Nanobody mutations against histone-like protein p6

A methionine offers its long, flexible side chain from a strand of the target, histone-like protein p6 from Picovirinae, in a site that also holds valines, alanines, glutamines and glutamates.

Target sequence: MRKMMQREVTYTTAQLARMKMEDGQVTAEVLEPVTLIGNLSVEQAQREINKRPEFKENPAQVVGVEPNTQLYELPLDVFLEHATVKERPAAKEEVAEVQA

Starting nanobody: DVQLVESGGGLVQAGGSLGLSCAASGTIDYNLYMGWYRQAPGKQREMVATSIFLGRAMYADSAKGRFTISRDNAKNTVYLQMNSLKPEDTAVYYCNYMSLTWSRETHDYWGQGTQVTVSS

A model of the two together, with the target as the first chain:
């Protein structure tokens, strides 16, 4: 039986619009929403949107965000093939505790 | 349904000040902008000030330097502070609220209006 691992991934759907004044009135152009990785606030989503090439020269305003969490399952061997080992930060603290 | 509750209108002498407020209730839709229009007798309705959600305020030329729009997003409420009022500011002031649904439909809402009268 192939070993599996599970991973929760949170996505944020950002609602986008452009507001402008034309002929003394405010109007809104509603754009296609964008999906971002993470659980983002409106401000965080706006910063991510501003980085995208399609929005650099013609900025769009994030007017709302909706987070959604999806549980994914994938084979452990596939995960290990692509994963990066991170170092644990605890060694310095363990030495200090032994001194007592 | 969205309901707009306007308050703050009335009679004031020229040079005076008046504050308007408008609260939107009854929806969880996204707020694109809220603002104020006005209509004097025999004239077309005109934008006075609009507050864009988390964005800049926009003002008509006749309002710049005298009127200030602000908002309280937690209460879904917009405020218009009107200073240095002139008789030509006499009009019915209407709250305007533009929402966006989660299905990307826009809905335009208007208050019933509040009378502002500026006497000489």

All structures and binding outcomes here are computer predictions, not measurements. Each trial alters the parent sequence, meaning the best design so far. Numbering is sequential along each chain, with no antibody scheme, and residues belong to the nanobody unless marked as the target's.

1. Isoleucine in place of Leu32 in CDR1, with threonine in place of Arg104 in CDR3, seems to diminish predicted affinity. In the parent, Leu32 rests on target Val63 and Arg104 forms a salt bridge with target Glu32. The variant cannot be placed reliably, and this trial cannot separate the two mutations.

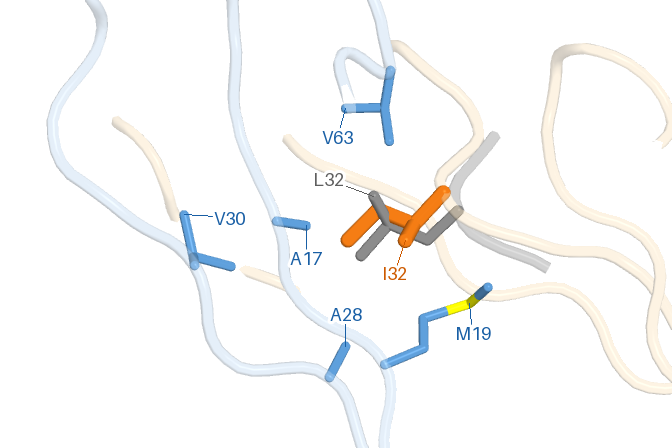
Isoleucine in place of Leu32 near target Ala17, Ala28 and Val63, with the old side chain gray, the new one orange and target residues blue. Here and below, any dashes link polar atoms that lie close in one sampled model; the description keeps to bonds found in a majority of the models.

2. There is reason to expect that glycine in place of Arg56 in CDR2 makes binding neither much stronger nor much weaker. Neither residue holds a lasting contact with the target, which probably explains the indifference. Arg56 stays.

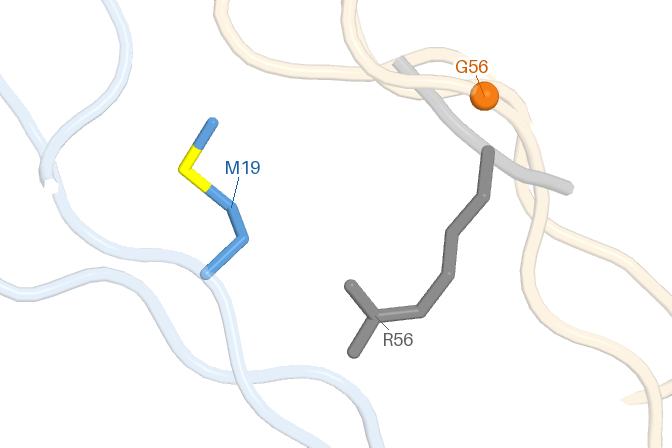
Glycine in place of Arg56, with target Met19.

3. With isoleucine in place of Leu32 alone, predicted affinity is improved. Leucine meets only target Val63, whereas isoleucine also reaches target Ala17 and Ala28, suggesting that branching nearer the backbone suits these small nonpolar residues. This becomes the parent sequence, and it points to threonine at 104 as the liability in trial 1.

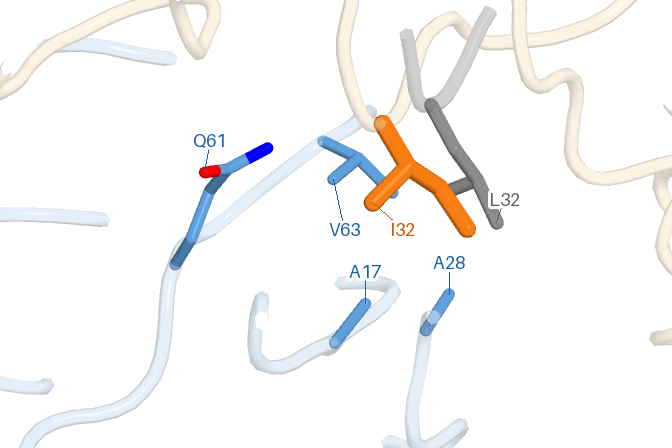
Isoleucine in place of Leu32, with target Ala17, Ala28, Gln61 and Val63.

4. Modelled with the target, the variant with phenylalanine in place of Asn31 in CDR1 and tryptophan in place of Leu100 in CDR3 is seemingly a weaker binder. Position 31 only grazes target Val63 either way. Position 100 leaves target Val30 for target Gln15, Val63 and Gly64, apparently displacing Tyr30, which loses its hydrogen bond to target Glu66. Neither mutation is kept.

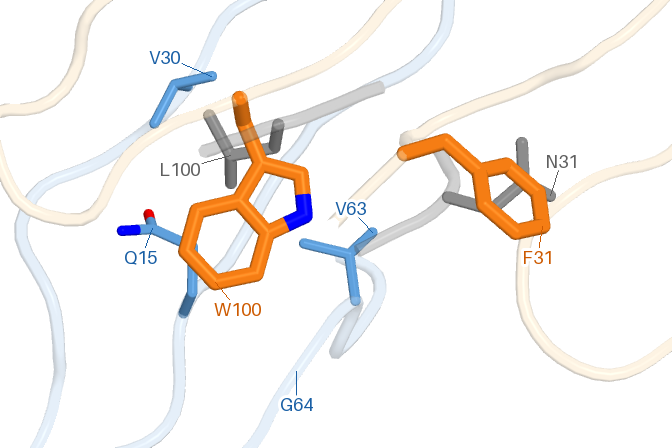
Tryptophan in place of Leu100 and phenylalanine in place of Asn31, with target Gln15, Val30, Val63 and Gly64.

5. Arginine in place of Asn31 seems to diminish predicted affinity greatly. Like asparagine, it merely brushes target Val63, but its neighbours suffer: Tyr30, Ile32 and Tyr33 lose packing against target Glu66, Ala17 and Met19, respectively. Asn31 may help shape CDR1, and it stays.

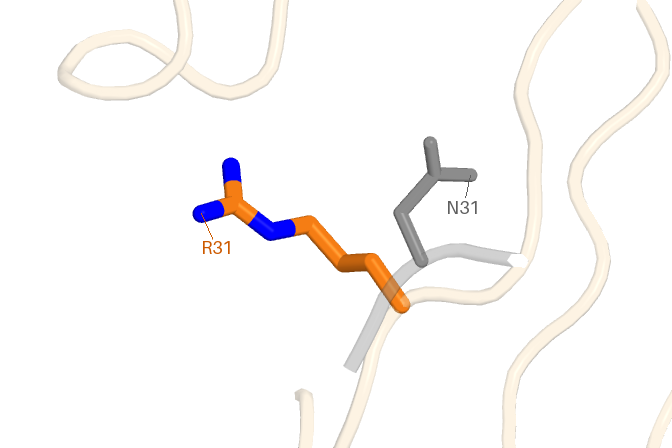
Arginine in place of Asn31, with no target residue near enough to draw.

6. There is reason to expect that phenylalanine in place of Tyr30 in CDR1 makes binding much weaker. The ring still lies against target Gln15 and Gly64, but it loses packing with target Val63 and Glu66 and, lacking a hydroxyl, the hydrogen bond to that glutamate. In this parent the bond may help seat the loop, since Ile32 and Tyr33 also lose contacts. The mutation is dropped.

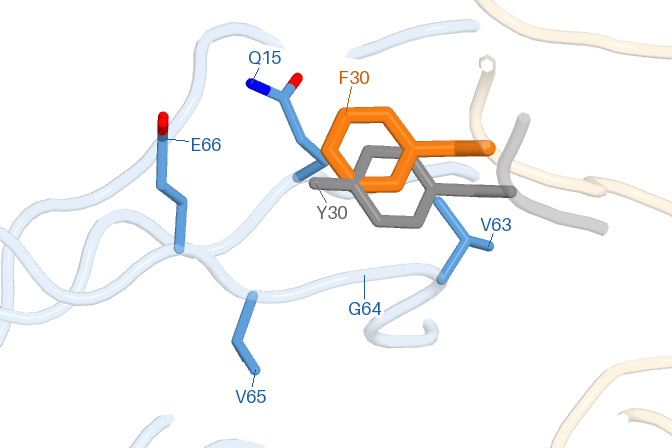
Phenylalanine in place of Tyr30, with target Gln15, Val63, Gly64 and Glu66.

7. With phenylalanine in place of Tyr30, glycine in place of Ile32, isoleucine in place of Tyr33 and alanine in place of Phe53, predicted affinity is severely compromised. No dependable complex emerges. In the parent, Tyr33 of CDR1 covers target Met19, Val26, Thr27 and Ala28, and Phe53 of CDR2 meets target Val42. Stripping away so much side-chain surface is a plausible cause, and the parent sequence stands.

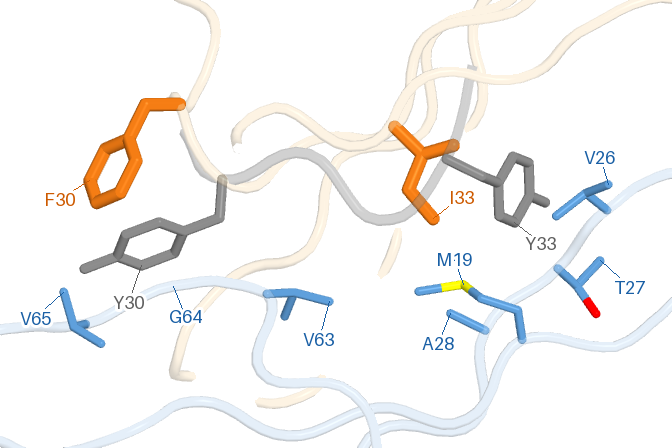
Phenylalanine in place of Tyr30 and isoleucine in place of Tyr33, with target Met19, Val26, Val63 and Gly64.

8. The variant with valine in place of Asn31 is modelled as a weaker binder. Position 31 still only skims target Val63, while Tyr33, framework Met47 and CDR2 Met58 lose target Ala28, Met21 and Met19, respectively. The effect again looks indirect, and Asn31 stays.

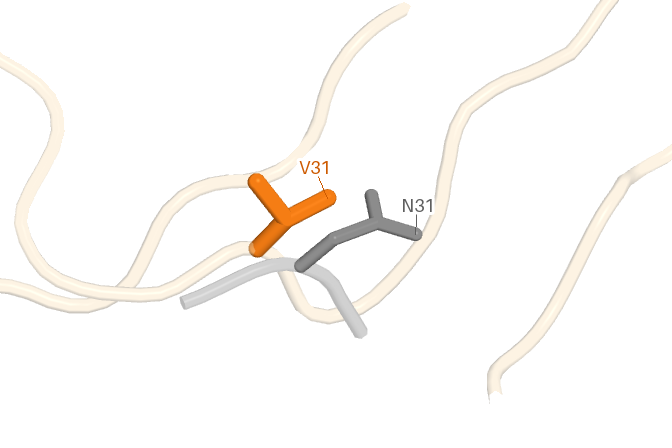
Valine in place of Asn31, with no target residue within drawing range.

9. Arginine in place of Tyr30, glycine in place of Tyr33, aspartate in place of Leu54 and valine in place of Leu100 together seem to diminish predicted affinity greatly. The variant's placement is too uncertain to give contacts. Two interface rings are gone, and aspartate might repel target Glu43, which Leu54 of CDR2 touches in the parent. All four are discarded.

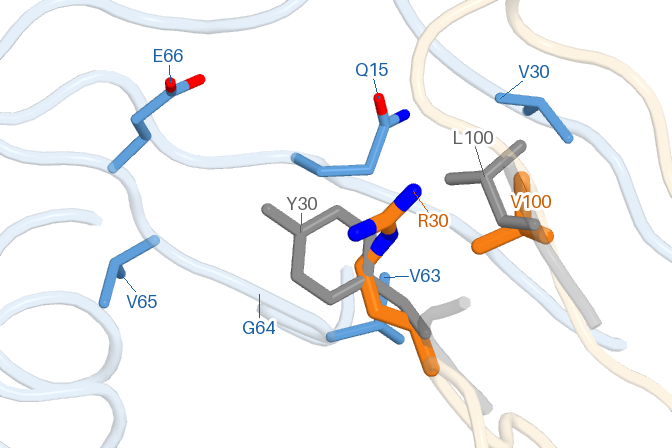
Arginine in place of Tyr30 and valine in place of Leu100, with target Gln15, Val30, Val63 and Glu66.

10. There is reason to expect that tryptophan in place of Leu100, on its own, makes binding weaker. It abandons target Val30 for target Gln15 and Val63, and Tyr30 loses target Gln15, Gly64 and its hydrogen bond. As in trial 4, the two rings appear to compete for one patch. Leu100 stays.

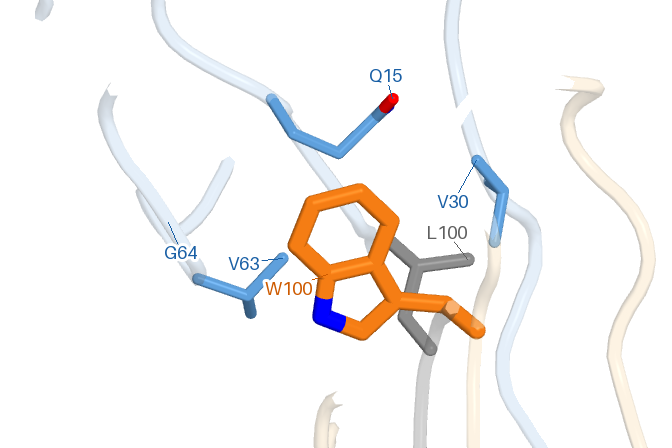
Tryptophan in place of Leu100, with target Gln15, Val30, Val63 and Gly64.

11. With leucine in place of Tyr33, isoleucine in place of Thr50, threonine in place of Ile52 and lysine in place of Arg104, predicted affinity is compromised. Positions 33 and 104 lose their hydrogen bonds to the target backbone at Val26 and Leu31, respectively. In CDR2, position 50 keeps its partners, while position 52 keeps target Met19 but loses target Gln61. Any of these losses could contribute, and nothing is carried forward.

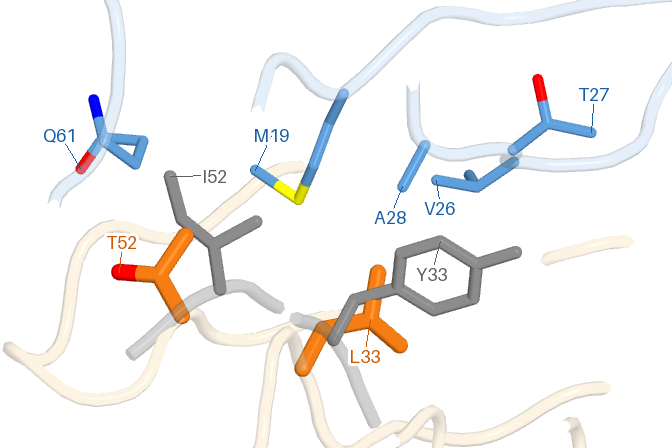
Leucine in place of Tyr33 and threonine in place of Ile52, with target Met19, Val26, Ala28 and Gln61.

12. The variant with phenylalanine in place of Tyr30, leucines in place of Ile52 and Phe53, and valine in place of Thr106 is modelled as a weaker binder. Phe30 again lets go of target Val63 and Glu66, and Tyr33 loses target Thr27 and Ala28. These losses may outweigh the new contact between Leu53 and target Val63, as position 52 and CDR3 position 106 keep their partners. The parent sequence is unchanged.

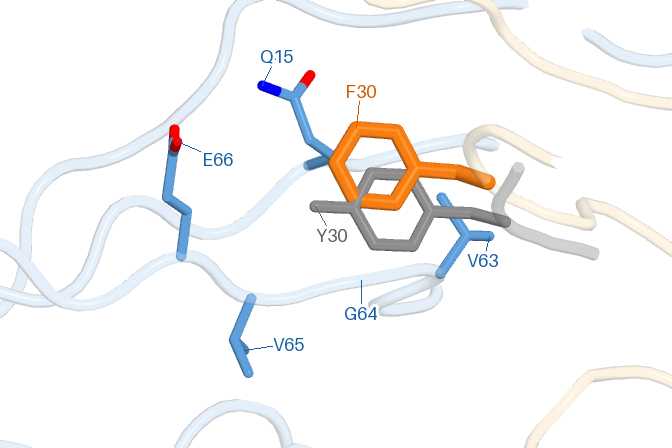
Phenylalanine in place of Tyr30, with target Gln15 and Val63 through Glu66.

13. Arginine in place of Tyr30 seems to diminish predicted affinity. Although it could in principle pair with target Glu66, no salt bridge appears, and it only grazes target Val63 and Gly64. A flat ring probably covers this stretch better, since glycine leaves the backbone exposed. Arginine is not kept.

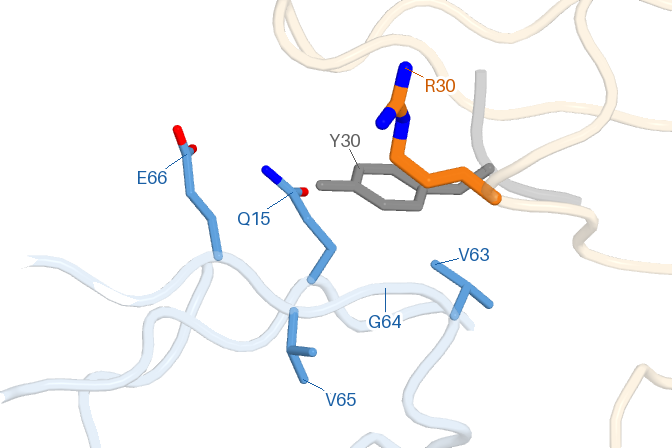
Arginine in place of Tyr30, with target Gln15, Val63, Gly64 and Glu66.

14. There is reason to expect that phenylalanine in place of Tyr30, with glycine in place of Ile52, makes binding stronger. Phe30 lacks the hydrogen bond but this time keeps target Val63. Gly52 largely gives up target Met19 and Gln61, yet Arg56 now reaches that methionine, and Phe53 gains a backbone hydrogen bond with that glutamine while trading target Val42 for Val63. Because Phe30 alone fares badly, glycine appears to make the difference, perhaps by letting CDR2 settle differently. Both mutations enter the parent sequence.

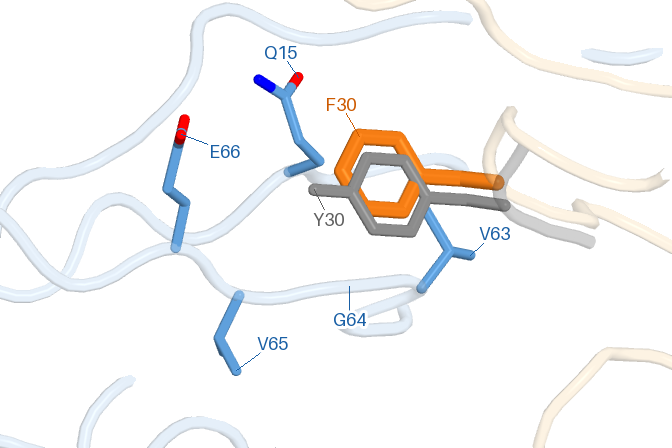
Phenylalanine in place of Tyr30, shown with target Gln15, Val63, Gly64 and Glu66.

15. With leucine in place of Phe53, isoleucine in place of Met58, arginine in place of Trp102 and valine in place of Thr106, predicted affinity is improved. In CDR3, Arg102 turns simple packing against target Glu66 into a salt bridge. Leu53 loses the backbone hydrogen bond but spans target Val42 and Val63. Ile58 keeps target Met19 while releasing target Met21, and position 106 stays marginal. Charge pairing and nonpolar fit may both help, though neither is isolated. All four join the parent sequence.

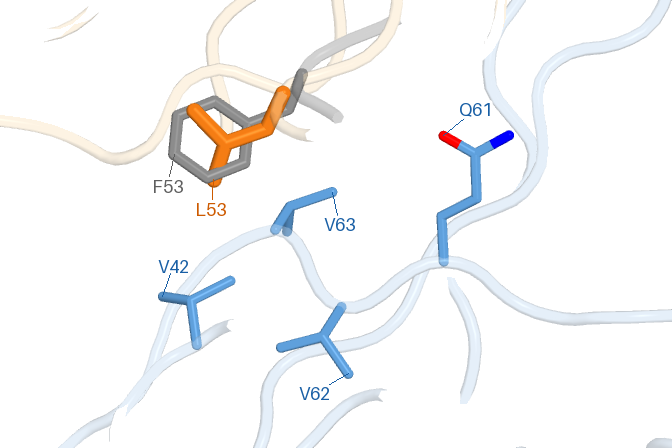
Leucine in place of Phe53, with target Val42, Gln61, Val62 and Val63.

16. The variant with glycine in place of Ile28, serine in place of Asn31, valine in place of Tyr33 and glycine in place of Arg56 is modelled as a much weaker binder. Val33 retains only target Met19, losing the packing along target Val26 to Ala28 and the backbone hydrogen bond. Removing Arg56 now costs a contact with target Met19, unlike in trial 2. CDR1 positions 28 and 31 have little or no contact either way. Losing Tyr33 is a likely but unproven cause, and all four are dropped.

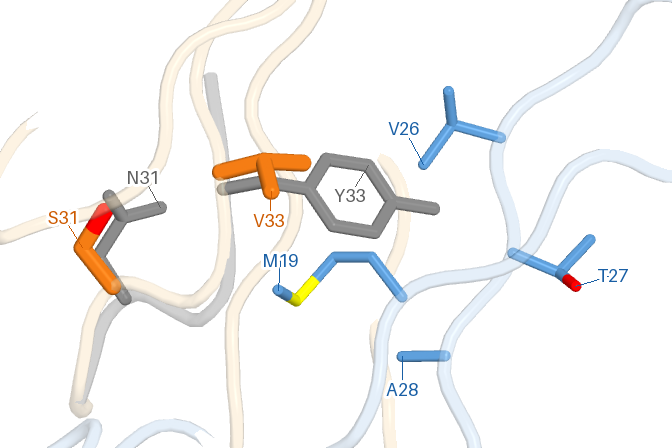
Valine in place of Tyr33 and serine in place of Asn31, with target Met19, Val26, Thr27 and Ala28.

The best design comes from trial 15 and is predicted to bind far better than the start, with a confidently modelled interface.

Final nanobody: DVQLVESGGGLVQAGGSLGLSCAASGTIDFNIYMGWYRQAPGKQREMVATSGLLGRAIYADSAKGRFTISRDNAKNTVYLQMNSLKPEDTAVYYCNYMSLTRSREVHDYWGQGTQVTVSS

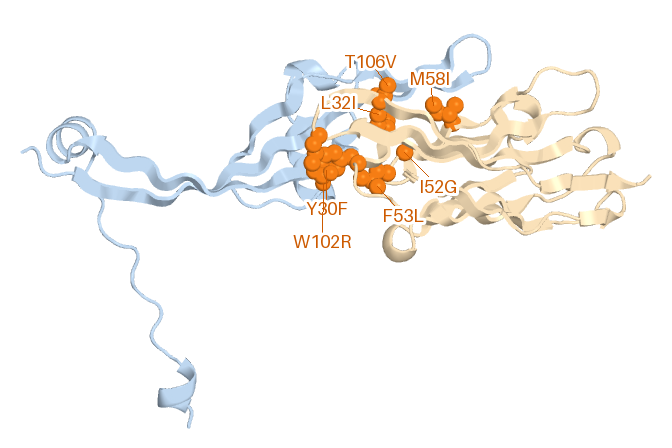
The whole final complex, with the target pale blue, the nanobody pale orange and side chains that differ from the start as orange spheres.

The predictions favor a binder that covers the target's strands with well-fitted nonpolar side chains. In CDR1, that means an aromatic ring at 30 over target Gln15, Val63 and Gly64, isoleucine at 32 against target Ala17 and Ala28, and tyrosine at 33, lying on target Met19 and hydrogen-bonding to the backbone of target Val26. In CDR2, they favor glycine at 52, at least alongside Phe30, with leucines at 53 and 54 by target Val42, and Arg56 and Ile58 around target Met19. In CDR3, the favored design has Leu100 on target Val30 and arginines at 102 and 104 paired with target Glu66 and Glu32.

They disfavor tryptophan at 100, arginine at 30, and arginine or valine in place of Asn31, despite its slight contact. Every variant lacking Tyr33 or Arg104 also fares worse, although each carries other mutations. Phenylalanine at 30 is favored only in designs that also have Gly52, so it is best judged as part of that combination.